Sequence changes in a nanobody designed against Vibrio parahaemolyticus ClpS

The target was the ATP-dependent Clp protease adapter protein ClpS from Vibrio parahaemolyticus serotype O3:K6: MSKNFEWVTPDSDLLERESTKVQPPKLYNVVLNNDDYTPMDFVIEVLERFFSHDIDKATQIMLKVHYEGKAVCGTYSAEIAETKVAQVTMYARENEHPLLCTMEQA

The starting binder was a 124-residue nanobody (VHH): QVQLQESGGGLVQAGGSLRLSCTTSGFTYRFYISSWFRQAPGEEREFVGAISRNLDEIDYADSVKGRFTISRDNAKNTFYLQMNSLKTEDTAVYYCAKRILTLGGRRREGYDYWGQGTQVTVSS

A model of the two together, with the target as the first chain:
Amino acid sequence: MSKNFEWVTPDSDLLERESTKVQPPKLYNVVLNNDDYTPMDFVIEVLERFFSHDIDKATQIMLKVHYEGKAVCGTYSAEIAETKVAQVTMYARENEHPLLCTMEQA
Amino acid sequence: QVQLQESGGGLVQAGGSLRLSCTTSGFTYRFYISSWFRQAPGEEREFVGAISRNLDEIDYADSVKGRFTISRDNAKNTFYLQMNSLKTEDTAVYYCAKRILTLGGRRREGYDYWGQGTQVTVSS
Repeated sequence: MSKNFEWVTPDSDLLERESTKVQPPKLYNVVLNNDDYTPMDFVIEVLERFFSHDIDKATQIMLKVHYEGKAVCGTYSAEIAETKVAQVTMYARENEHPLLCTMEQA
Repeated sequence: QVQLQESGGGLVQAGGSLRLSCTTSGFTYRFYISSWFRQAPGEEREFVGAISRNLDEIDYADSVKGRFTISRDNAKNTFYLQMNSLKTEDTAVYYCAKRILTLGGRRREGYDYWGQGTQVTVSS
């Protein structure tokens, strides 16, 4: 009876399940994609405002989008990446730019 | 308010040289193209040359390549057109212009800001 209660209690099973189910969180890249209409200065502003990059890093990422078609702006948990995509998308549309922000598993 | 102002135009003999300046005020963009255009009476406005600030691209019309040079002085908010070996067919009103760079790097149409123009007259 007490052994069945210990097996039913979460102490050993939960610890084992928690231990065996603990995996590193899946990370997601937040990506900016190229277009012919969004000003380069606006992309720099987005990278500084929403991804906390300084001017040098923001410029590097912006130029990578320009030359290579897309660039990773940051890597986050799924919930944070979704928030970044939503924030950037809303900000771009408020400023009448078609800037496309996406996320993909890292 | 963005303003572009050309200076340095005038009368010069064929074979001579002249340097035009374009001084800019109120312009806060970091990524743009600076360009020179010219227009002779009765003709369409013609591209002369362009320089980007941050893409290290310089382009010249075939008719001026090797004779004209674009340069800039960012501390003075000024860019220049050095015109050497001038010909009578270089006679025109010269305009400076700026276009904001887009992420995809649009072609050289649709400049956003223009100066008023300066007359260059090359006599034989």

The site comprised a target loop, N34 to P39, and neighboring helical residues, including acidic D41, hydrophobic M40, V43, I44, M62 and V65, and aromatic H66 and Y67. In the binder's CDR1, Y29, R30 and F31 gathered around target D41, with F31 also lying against the hydrophobic surface. In CDR3, L101 to G104 formed hydrogen bonds with the target backbone, and L103 reached target V43, M62 and V65. Residues were numbered sequentially along each chain, without an antibody scheme.

All structures and all effects on binding were computed, not measured. Each mutant was made from the best design so far, called the working design, and compared with it.

With Y29N, R30N and F31K, the binder was expected to bind less tightly, and the mutant was dropped. Both asparagines only grazed target D41, where Y29 had packed and R30 had formed a salt bridge. Binder K31 made its own salt bridge to D41 but gave up the phenyl ring's contacts with target M40, I44, T59 and M62. A relocated charge pair probably could not replace that nonpolar packing, although the three changes were not separated.

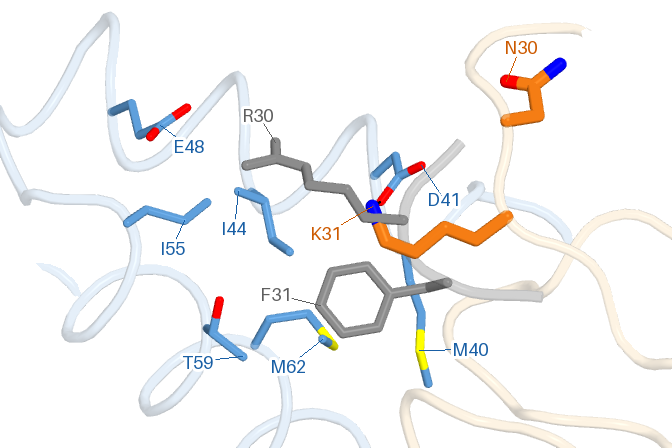
Binder changes F31K and R30N near target M40, D41, I44 and M62, with old side chains in gray, new ones in orange and target residues in blue. Only one of the repeated predictions is pictured each time, with dashes for its possible hydrogen bonds; a bond that most other predictions lack is treated as absent in the text.

For G105R, the predicted binding outlook was slightly positive, and this mutant became the working design. The CDR3 glycine had scarcely reached target H66, whereas arginine lay against both H66 and Y67. Its long side chain and flat guanidinium group suit aromatic neighbors, which may have contributed to the small gain.

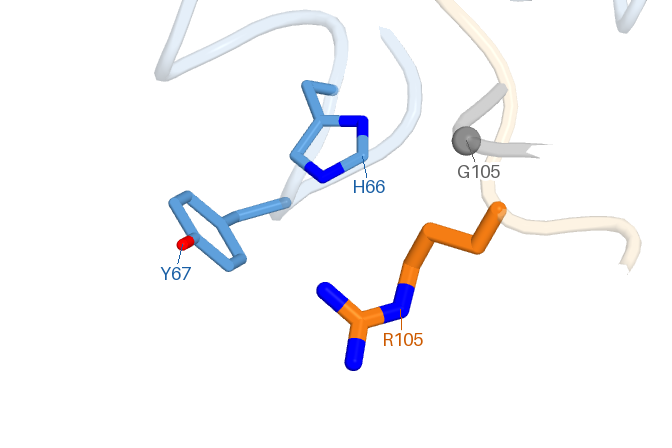
Binder change G105R beside target H66 and Y67.

R105L gave a binder predicted to be on par with the working design, and arginine was retained. Leucine lost the packing against target H66 and Y67, while binder R30 gained contact with target I44 and binder T102 with target P39. Either these compensated, or the arginine's packing was worth little.

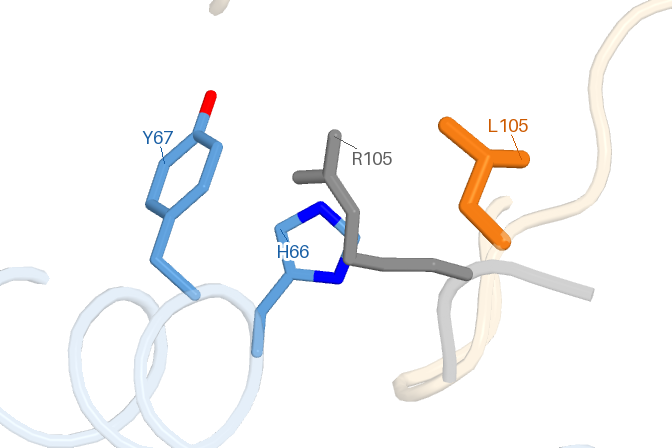
Binder change R105L beside target H66 and Y67.

The mutant combining R30S, R99K and L103I was predicted to gain affinity and became the working design. Binder I103 preserved the leucine's hydrogen bonds and packing partners and added packing against target D35, T38 and M40. Binder S30 kept the backbone hydrogen bond to target D41, and position 99 made no stable contact with either side chain. Isoleucine branches closer to the backbone and may have fitted better between the target loop and helices, but its contribution was not isolated.

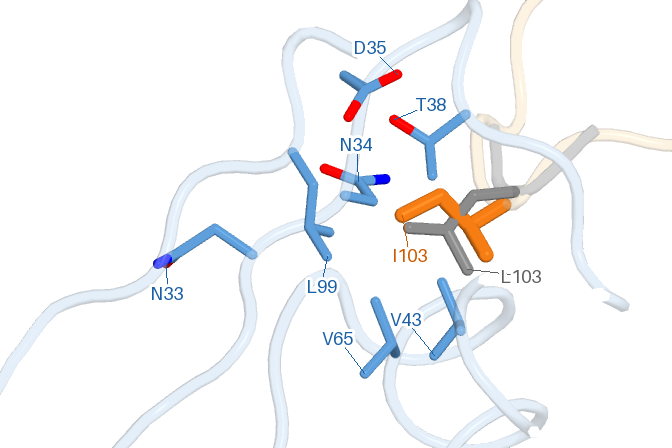
Binder change L103I among target N34, D35, T38, V43 and V65.

Carrying Y29F, L101V, T102S and R105Q, the binder was modelled to fall far short of the working design and was discarded. Binder F29 and V101 kept their predecessors' contacts. S102 still bonded to the backbone of target D36 but, lacking threonine's methyl group, no longer packed against D36 or T38. Binder Q105 lost target Y67, and I103 lost target V65. The large decline may have reflected several small losses along CDR3.

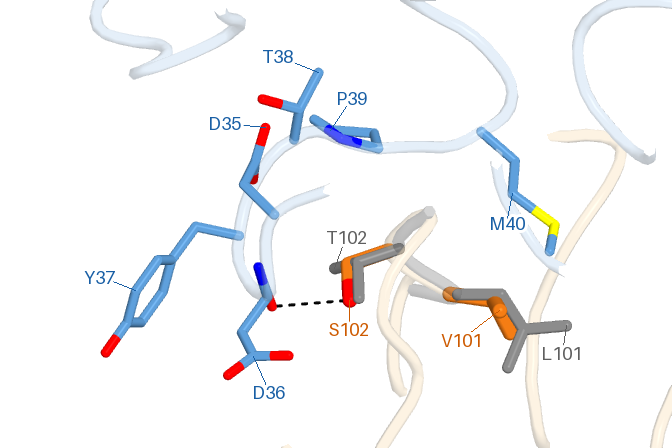
Binder changes T102S and L101V along target residues D35 to M40.

With Y29S, I33E, K99R and E109D, weaker binding was expected, so the working design stood. Binder S29 replaced aromatic packing against target D41 with a hydrogen bond, while the other three positions had no stable contacts. Backbone hydrogen bonds from binder F31 to target D41 and from binder G104 to target H66 disappeared. The tyrosine ring may have helped seat CDR1 in a way that serine could not.

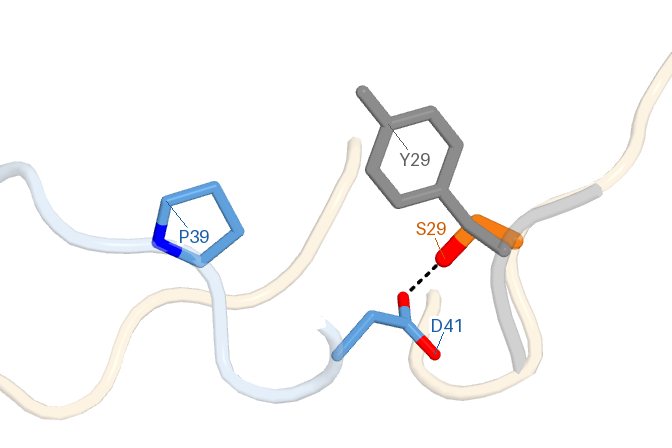
Binder change Y29S near target P39 and D41.

For Y29S, S30R, F31Y and I33E together, the computed outlook was negative, and the mutant was set aside. Binder R30 formed a salt bridge with target D41, Y31 kept the ring's packing against target M40, I44 and M62, and E33 made no lasting contact. S29 again traded packing for a hydrogen bond, and binder I100 lost target P39. Extra polar contacts with D41 apparently did not offset the cost of the combined changes.

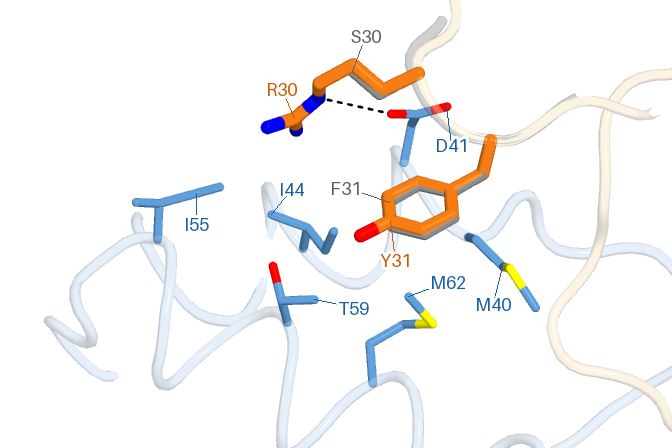
Binder changes F31Y and S30R near target M40, D41, I44 and M62.

S30Y, F31Y and T102W gave what was predicted to be a much poorer binder, which was not kept. Binder W102 reached target P39 but lost the threonine's hydrogen bond to the backbone of target D36. Binder Y31 hydrogen-bonded to target T59 and left I44, while Y30 retained the backbone bond to target D41. The bulky indole may have disturbed the close fit of CDR3, since binder I103 also lost target M40 and G104 its bond to target H66.

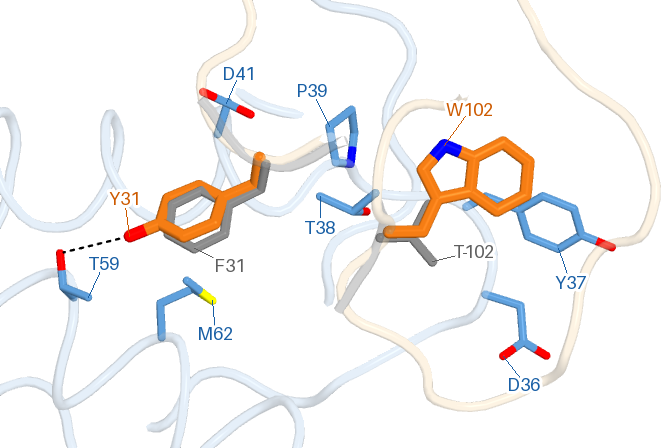
Binder changes T102W and F31Y with target D36 to P39, D41, T59 and M62.

The R53Y mutant was predicted to keep about the same affinity and was not adopted. Neither side chain at this CDR2 position engaged the target steadily, consistent with its tolerance of a very different residue.

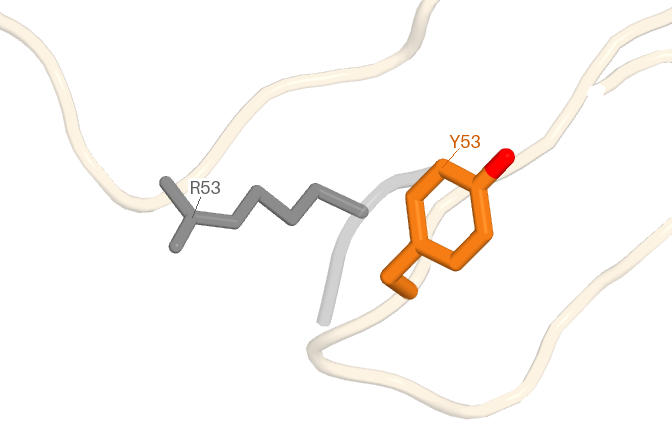
Binder change R53Y, with no target residue close enough to be drawn.

Carrying N54R, R107P and G110E, the binder roughly matched the working design in modelled binding, and the changes were left out. None of these positions held a stable contact before or after. A backbone hydrogen bond to target D36 passed from binder R106 to R105, suggesting that this part of CDR3 could adjust at little cost.

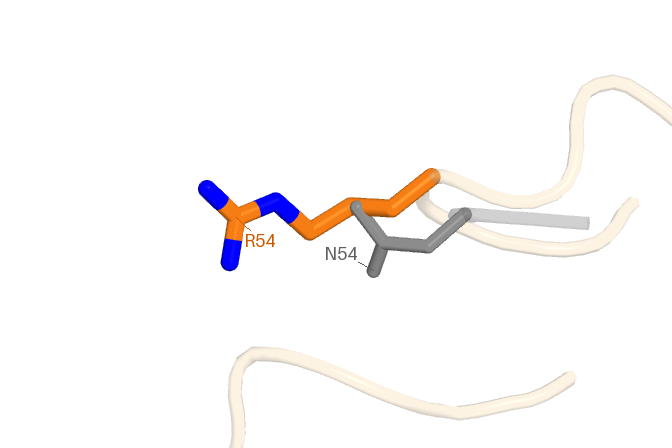
Binder change N54R, with no target residue within drawing range.

With I33E, N54R and G110E, the binder was expected to bind about as tightly, and the working design remained. Binder R54 merely brushed target T59, and the glutamates found no steady partner, leaving the interface essentially unaltered.

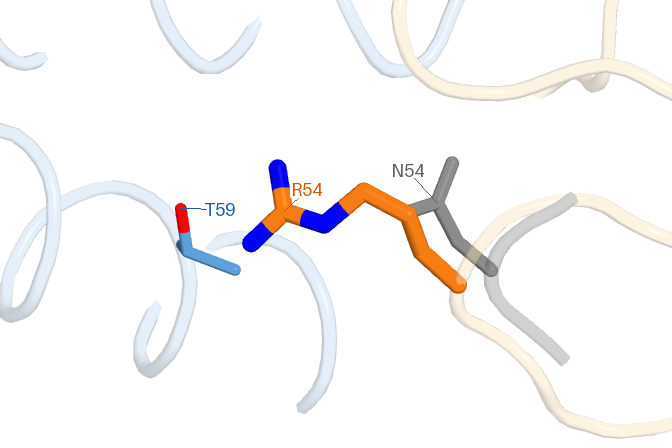
Binder change N54R near target T59.

For I33E, R53Y, N54R and E109N, the predicted outlook was positive, and all four entered the working design. Of these, only R54 touched the target, lightly at T59, although neighboring binder L55 gained packing against target M40. The contacts did not readily explain the gain. The first three changes had appeared in neutral mutants, so either E109N or the combination may have been responsible.

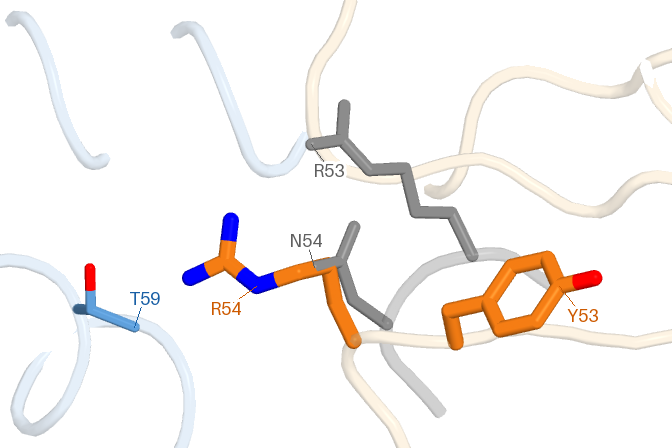
Binder changes N54R and R53Y with target T59.

Y29G, S30R, E33I and I103L yielded a far poorer predicted binder, which was rejected. Binder G29 all but lost target D41, and L103 lacked the isoleucine's packing against target D35 and M40. Binder R30 gained contact with target I55, and position 33 still had no steady partner. Binder L55, I100 and T102 also lost packing, so the decline plausibly arose from loosening across the interface.

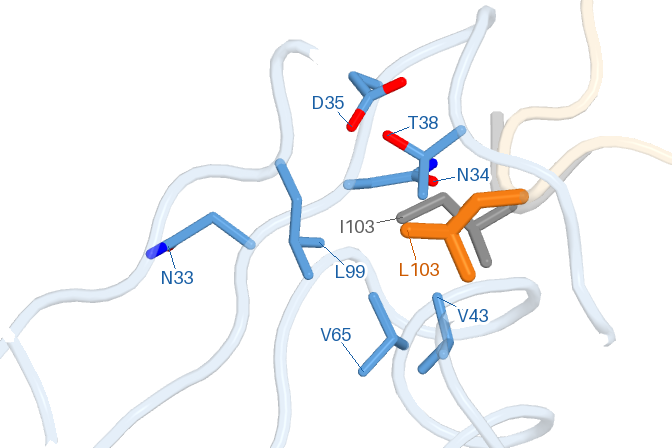
Binder change I103L among target N34, D35, T38, V43 and V65.

The E33I mutant was predicted to retain the affinity of the working design, and glutamate stayed. Neither residue contacted the target steadily, and contacts elsewhere were both gained and lost. This suggested that the preceding decline came from the other three changes.

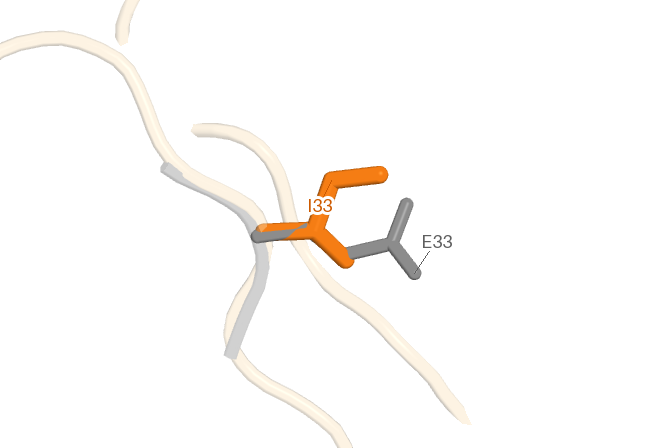
Binder change E33I, with no target residue near enough to be shown.

Carrying G104Q, the binder was computed to underperform the working design, and glycine was kept. Glutamine preserved the backbone bonds to target D35 and H66 and added a hydrogen bond to N34 and packing against D36. However, binder F31 lost packing against target D41, and binder L55 against target M40. Accommodating a side chain here may have strained the loop or shifted the binder, outweighing the new contacts.

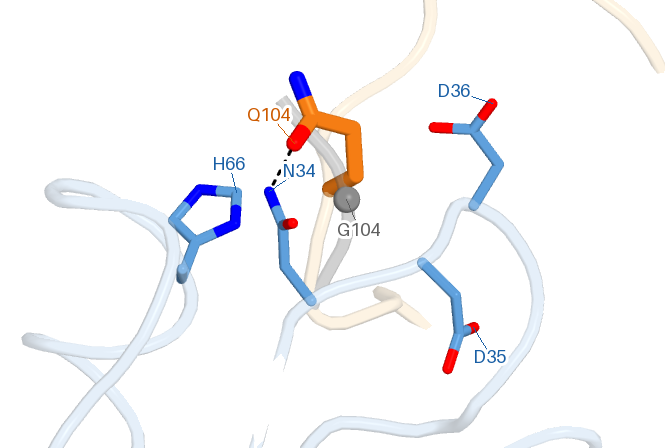
Binder change G104Q near target N34, D35, D36 and H66.

The best design overall carried R30S, I33E, R53Y, N54R, R99K, L103I, G105R and E109N. It was predicted to bind far better than the starting nanobody, and its interface was modelled with confidence.

Its sequence was: QVQLQESGGGLVQAGGSLRLSCTTSGFTYSFYESSWFRQAPGEEREFVGAISYRLDEIDYADSVKGRFTISRDNAKNTFYLQMNSLKTEDTAVYYCAKKILTIGRRRRNGYDYWGQGTQVTVSS

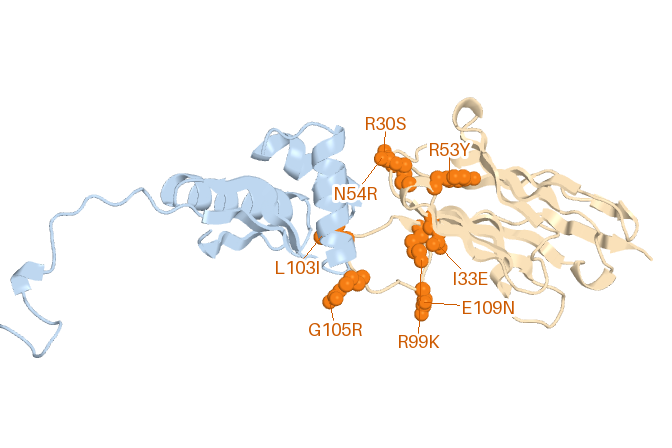
The whole final complex, with the target in pale blue, the binder in pale orange and side chains that differ from the start as orange spheres.

Against this target, the predictions favored a CDR3 whose residues 101 to 104 hydrogen-bonded to the target backbone between D35 and M40. The preferred binder had leucine at 101 against target M40, a compact hydroxyl-bearing threonine at 102, isoleucine at 103 against target M40, V43, M62 and V65, and glycine at 104. In CDR1, they favored aromatic rings, with Y29 against target D41 and F31 across target M40, I44 and M62, while serine sufficed at 30. Arginine at 105 offered a slight advantage over glycine, but leucine did about as well, and its packing was not evident in the final complex.

The predictions disfavored small or polar replacements for the rings at binder 29 and 31, serine or tryptophan at 102, a return to leucine at 103 and glutamine at 104, although only G104Q among these was tested alone. Added salt bridges or hydrogen bonds to target D41 did not rescue mutants that had lost packing. Overall, the predictions favored preserving backbone pairing and close nonpolar fit over adding polar contacts.